Side-chain changes in a minibinder against the exodeoxyribonuclease 7 large subunit

The target was the large subunit of exodeoxyribonuclease 7 from Pseudomonadota, or the portion of it given here: MSLPTAPSIFTVSRLNQTVKQLLEMEMGQIWLSAEISNFSQPASGHWYFTLKDDRAQVRCAMFRNSNRRVNFRPQNGQQVLVRASITLYEPRGDYQLIAENMQPAGDGLLQQQFEQLKQQLAAEGLFDQQFKQPLPSRPNALA

Its binding site was a set of strands and their neighboring loops and helices, with aromatic side chains among several arginines. The starting design was a 71-residue minibinder: MAKDDDDDDDDDLDEEDRRLYASLAIYLYFAMMDQNPGASPEEIKKLEKEHDEMMAHIKKFLKKKKKEKKQ

Backbone model:
Amino acid sequence: MSLPTAPSIFTVSRLNQTVKQLLEMEMGQIWLSAEISNFSQPASGHWYFTLKDDRAQVRCAMFRNSNRRVNFRPQNGQQVLVRASITLYEPRGDYQLIAENMQPAGDGLLQQQFEQLKQQLAAEGLFDQQFKQPLPSRPNALA
Amino acid sequence: MAKDDDDDDDDDLDEEDRRLYASLAIYLYFAMMDQNPGASPEEIKKLEKEHDEMMAHIKKFLKKKKKEKKQ
Repeated sequence: MSLPTAPSIFTVSRLNQTVKQLLEMEMGQIWLSAEISNFSQPASGHWYFTLKDDRAQVRCAMFRNSNRRVNFRPQNGQQVLVRASITLYEPRGDYQLIAENMQPAGDGLLQQQFEQLKQQLAAEGLFDQQFKQPLPSRPNALA
Repeated sequence: MAKDDDDDDDDDLDEEDRRLYASLAIYLYFAMMDQNPGASPEEIKKLEKEHDEMMAHIKKFLKKKKKEKKQ
């Protein structure tokens, strides 16, 4: 039983800052499969686009230092595999992706290789245990 | 076309300011496009230029604030 303390009361600013820190600390870099939409390349050379699937979308940028290593021209409607970091724009509470790698997912060769890796990890019992555990009702981490 | 300013600017920000810059760049870009639905290709080019200029001002502001903390 913890000692009684004053309840932790968030301001909106502190809430969003805390969520940003949790996303950045807990997710790290992720890989995702997505369709490109609303692709834009201003003169600065930075890329801005939306990544989507049938049910969801997220806004993304791939800045020039990262996008110069991409060896194809991204197009709207193209399926891609993207490595990205997650962050949050604190004043609005909007999460965003910063892409650091992008590969075409064409006829699914890269998708097939990704699915084969997932199947191998599942056969070793690594993915299924992670996906079958729901989040606990109380995280241990405190702000 | 040379991008000398881009290289210098990116290296001068610490990691916290770089994250803020990136997050702000993404938000401002999409907020501007969301406020201009159906924009023509010419209007989109103008919006992109305005976004680039705004981000250049923000980067200069972040560099100035960093120098003030060192003094």

The binder's first helix laid A22, A25, I26, Y27, Y29 and F30 across a target surface that included Y48, R59, F63 and Y89. Its second helix reached the target loop from S40 to S44. All structures and binding changes described here were predicted by a computational model, and none was observed experimentally.

The first design, S23->R in the binder's first helix, was far less likely to bind, by the model. The serine had hydrogen bonded to target Q96, and with arginine no reliable complex emerged. A long, charged side chain probably did not fit so close to the target's strands.

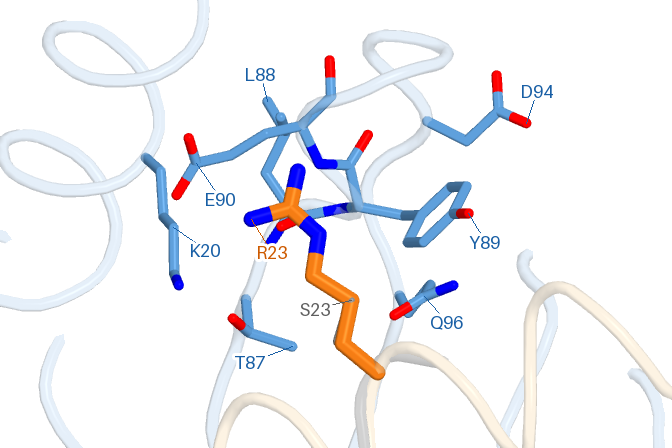
S23->R is laid onto the earlier pose near target Y89 and Q96, with the old side chain gray, the new one orange and target residues blue. In every panel, a dashed line is a polar contact in that particular model; the text counts only contacts that most of the models share.

With D34->E, computed binding stayed about the same, and the change was not kept. Either acid formed a salt bridge from the first helix to target R59, so that pairing apparently tolerated an extra methylene.

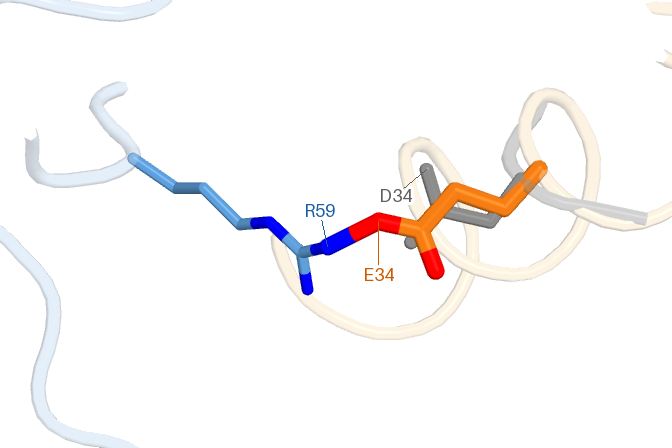
D34->E is shown beside target R59.

Together, Y29->K and E48->R were predicted to destabilize the complex severely. Both original residues had hydrogen bonded to target S40, with the tyrosine also resting on target Y48 and the glutamate on target P42. The variant could not be placed with confidence. Losing the ring or adding positive charge near an arginine-rich site could each have been responsible.

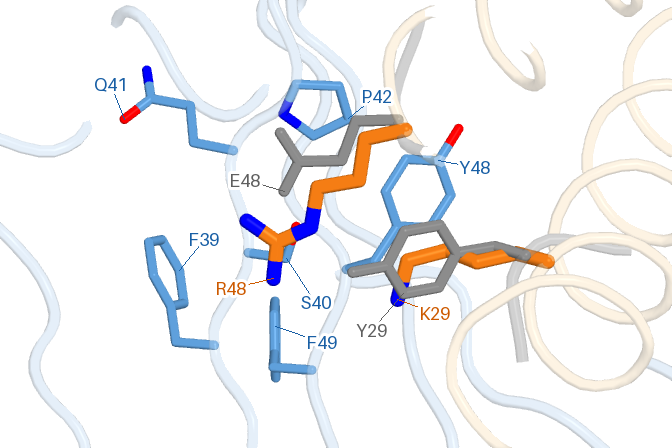
Y29->K and E48->R are laid onto the earlier pose near target S40, P42 and Y48.

The next design paired D10->E with F30->Y, and predicted affinity decreased sharply. D10, in the binder's acidic N-terminal loop, had no lasting contact, whereas F30 had nestled against target Y48, F49 and R59. No dependable pose remained. An added hydroxyl may have been hard to accommodate there, although the two changes were not separated.

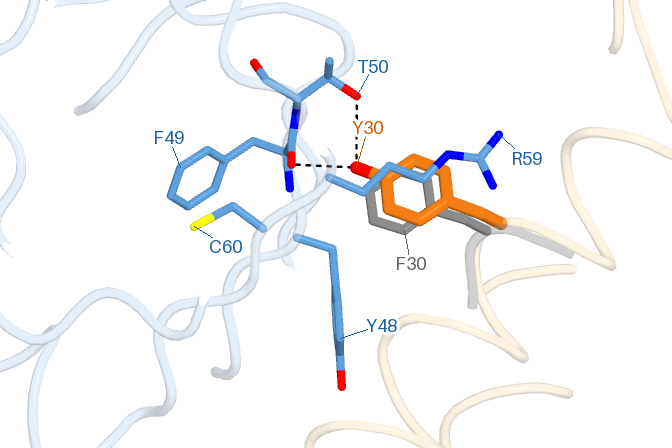
F30->Y is shown among target Y48, F49 and R59.

Combining K3->I and D52->T was predicted to diminish binding. Binder position 3 lost its contact with target R64. On the second helix, D52 had hydrogen bonded to target S44 and the backbone of A43 and S44, while threonine only grazed that loop. A carboxylate suits backbone amides, so this was a plausible cost, and new contacts with target I98 and R59 did not make up for the pair.

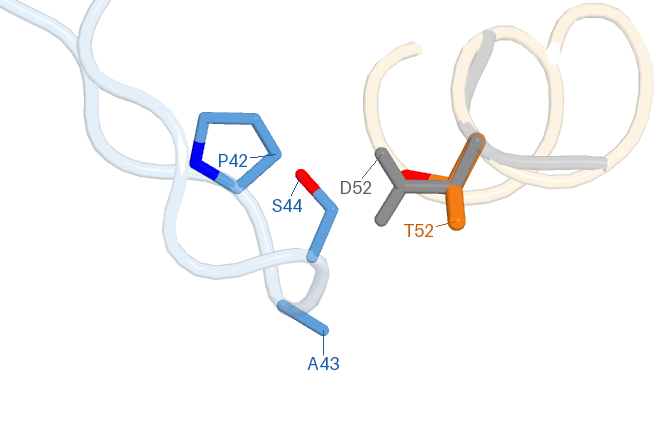
D52->T is shown against target P42, A43 and S44.

When R19->Y and D34->T were made in the first helix, computed binding went down steeply. R19 had only brushed target E24, but D34 had formed the salt bridge to target R59, which threonine cannot make. That loss or the new ring's bulk might explain why the model found no convincing arrangement.

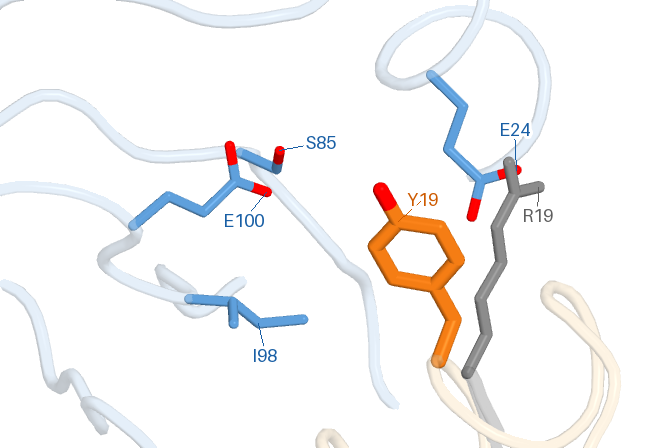
R19->Y is shown near target E24 and I98.

D6->T left predicted affinity essentially level and was set aside. This loop aspartate had lain at the fringe of target S44, H46 and R64, and threonine held no steady contact. The first helix picked up contacts with target E24, I98 and R59, to no evident benefit.

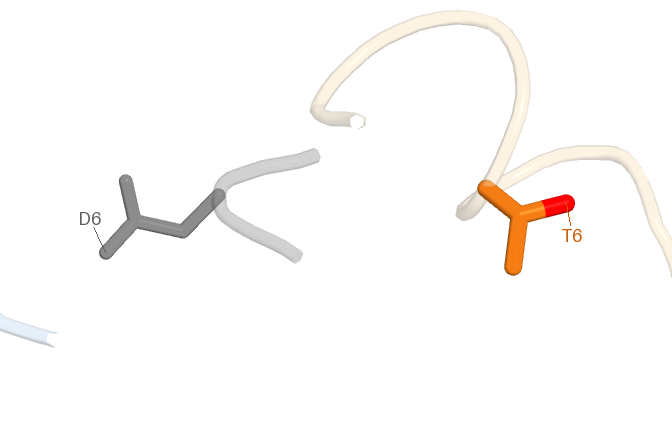
D6->T is shown with the old binder laid onto the new pose and no target residue close enough to draw.

A design carrying D7->K and F30->H was less likely to bind, according to the model. D7, in the binder's loop, had scarcely reached target N65, and the variant's pose was uncertain. Histidine is smaller and more polar than phenylalanine and may have covered target Y48 and F49 less well, though the charge reversal could also have mattered.

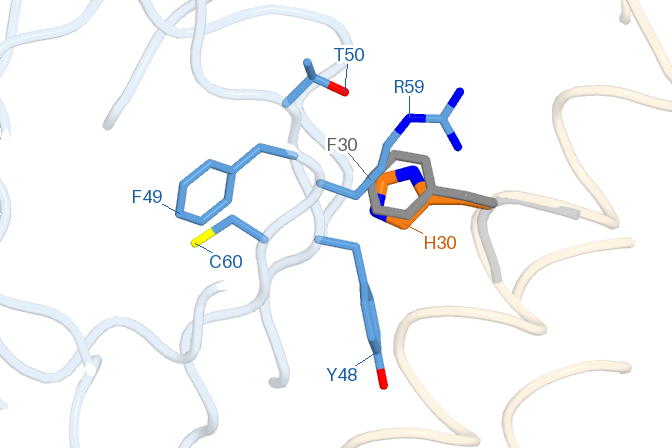
F30->H is shown with target Y48, F49 and R59.

M33->K was predicted to boost binding, and this became the best design so far. The first-helix methionine had no stable partner, while lysine offered an amine that hydrogen bonded to target S40, and binder E48 gave up its own bond to that serine. Elsewhere, binder D7 gained a salt bridge to target R64, and binder R19 and A22 settled against target E24 and I98, so the benefit may have been distributed.

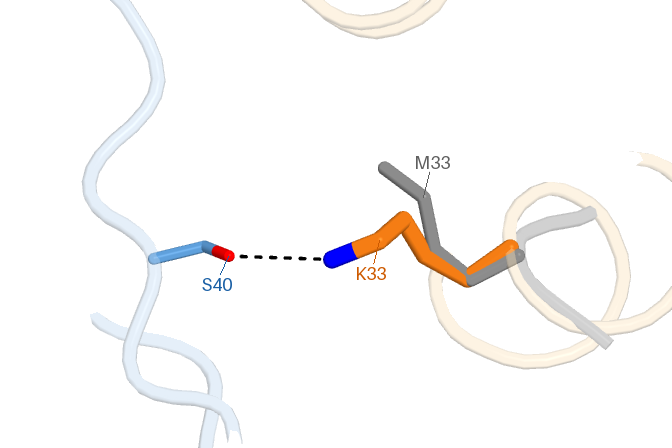
M33->K is shown beside target S40.

On that background, D4->N with E48->R made predicted affinity decrease greatly. D4, in the loop, had no regular contact, and E48 still lay against target P42. The complex could no longer be modelled confidently. Both designs containing E48->R fared badly, which suggested that arginine was unwelcome there, perhaps because binder K33 was now nearby as well, but it was never tested alone.

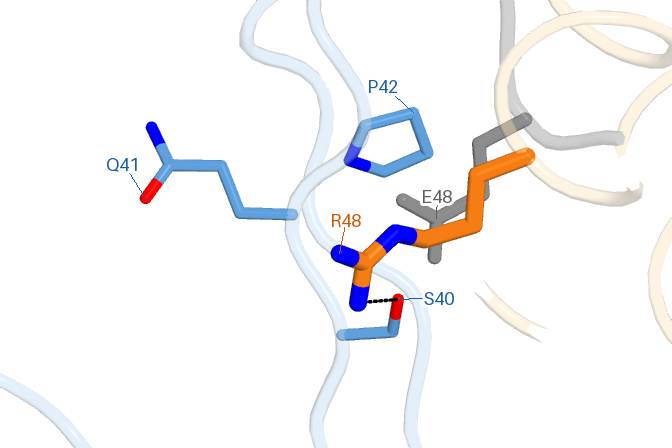
E48->R is shown near target S40, Q41 and P42.

D7->N and H51->R were jointly predicted to destabilize the complex. Neutral asparagine could not keep the salt bridge to target R64, and arginine on the second helix abandoned the histidine's contact with target Y48. Binder D52 also lost its bond to the backbone of target A43. These losses apparently outweighed a new hydrogen bond from binder K33 to target N38.

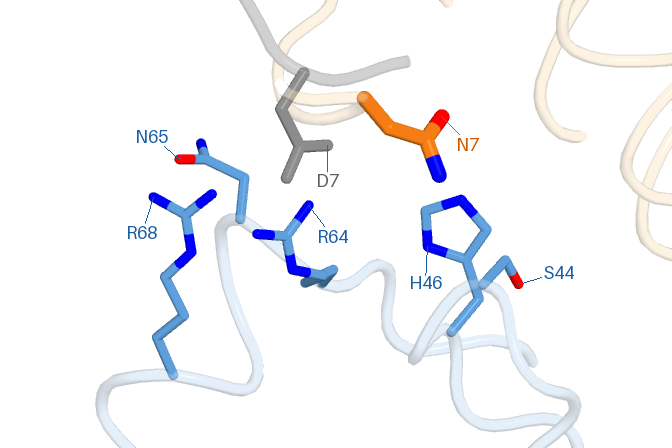
D7->N is shown near target H46, R64 and N65.

With Y29->F and D34->E, computed binding went up, and both joined K33 in the best design so far. Phenylalanine gave up the hydrogen bond to target S40 but kept the ring against S40, P42 and Y48, and glutamate preserved the bridge to target R59. Since D34->E had been neutral in the starting design, the ring change was the likelier contributor, though it was not isolated. The hydroxyl may have become dispensable once binder K33 was bonding to the same serine.

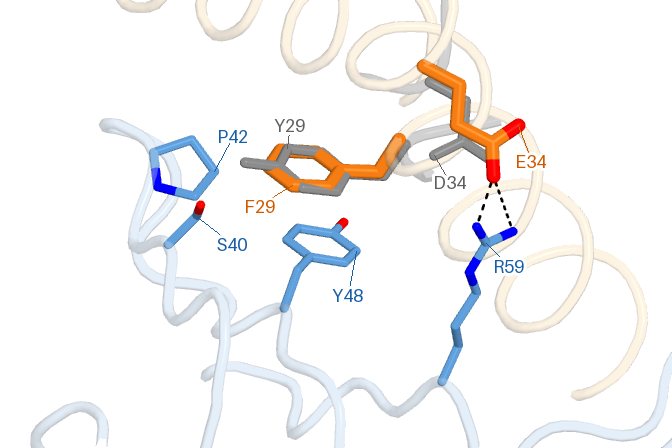
Y29->F and D34->E are shown with target S40, P42, Y48 and R59.

F30->H, now on its own, was predicted to diminish binding. Histidine hydrogen bonded to the backbone of target F49 and C60 and still touched F49 and R59, but it lost contact with target Y48. Even with a new salt bridge from binder D8 to target R64, polar bonds seemed a poor trade for phenylalanine's nonpolar packing.

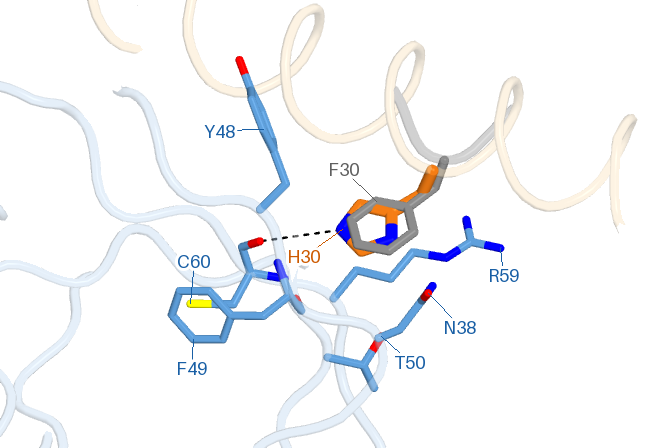
F30->H is shown among target Y48, F49, R59 and C60.

After M1->N and K65->R, the binder was about as likely to bind as before, by the model, and neither was retained. These positions, at the N terminus and in the second helix, made no persistent target contact in either form.

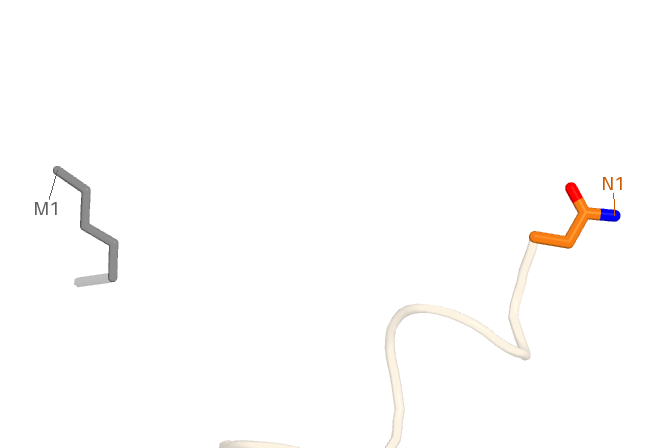
M1->N is shown with the old binder laid onto the new pose and no target residue within drawing range.

I44->Q also left computed binding about unchanged and was dropped. Neither side chain at this second-helix position engaged the target, and a salt bridge that appeared between binder D8 and target R64 brought no clear advantage.

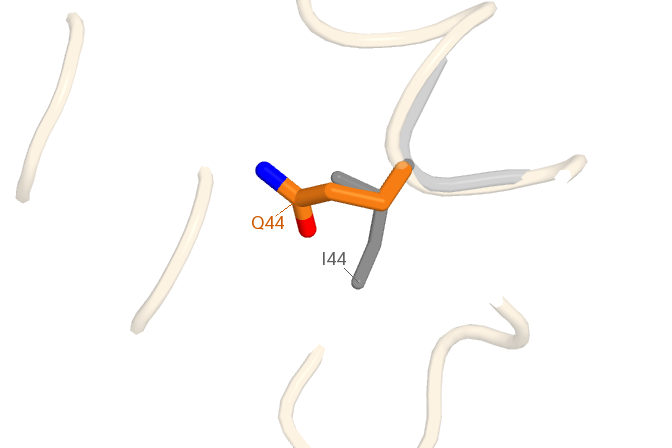
I44->Q is shown with no target residue near enough to draw.

In the binder's acidic loop, D8->I and D10->L were predicted to stabilize the complex, and both were kept. The aspartates had only skimmed the target around R64 and N65. Isoleucine now lay against target S44 and R64 and made a backbone hydrogen bond with H46, while leucine covered target F63. Binder D5 and D9 gained salt bridges to target R64, and binder D11 hydrogen bonded to target N65. The nonpolar pair probably anchored the loop where its remaining acids could find partners, though their separate shares were unknown.

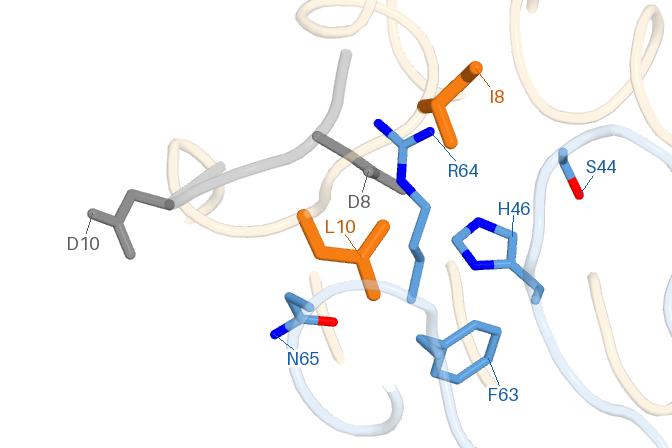
D8->I and D10->L are shown near target S44, H46, F63 and R64, with the old binder laid onto the new pose.

That design was the best overall, carrying D8->I, D10->L, Y29->F, M33->K and D34->E. Its predicted affinity increased greatly over the start, and its interface was modelled with confidence. Its sequence was: MAKDDDDIDLDDLDEEDRRLYASLAIYLFFAMKEQNPGASPEEIKKLEKEHDEMMAHIKKFLKKKKKEKKQ

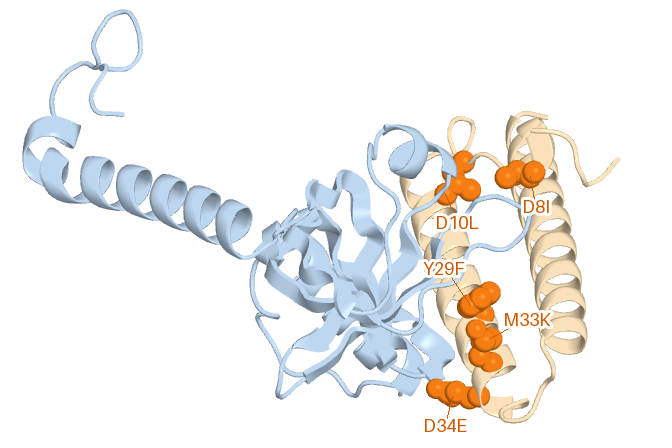
The whole final complex is shown with the target pale blue, the binder pale orange and side chains that differ from the start as orange spheres.

For this target, the predictions favored a nonpolar helix face, with binder F29 and F30 against target Y48, and binder A22, A25, I26 and Y27 spanning target F63, A61 and Y89. Around it, they favored lysine at binder position 33 for target S40, either acid at 34 for target R59, and retention of binder H51 for target Y48 and binder D52 for target A43 and S44. In the binder's loop, they preferred aliphatic side chains at 8 and 10 among acids facing target R64 and R68. They disfavored arginine in place of the small binder S23 and histidine at 30. On the weaker evidence of paired changes, they also argued against tyrosine at 30, threonine at 34 or 52, and positive charge at binder positions 29, 48 and 51.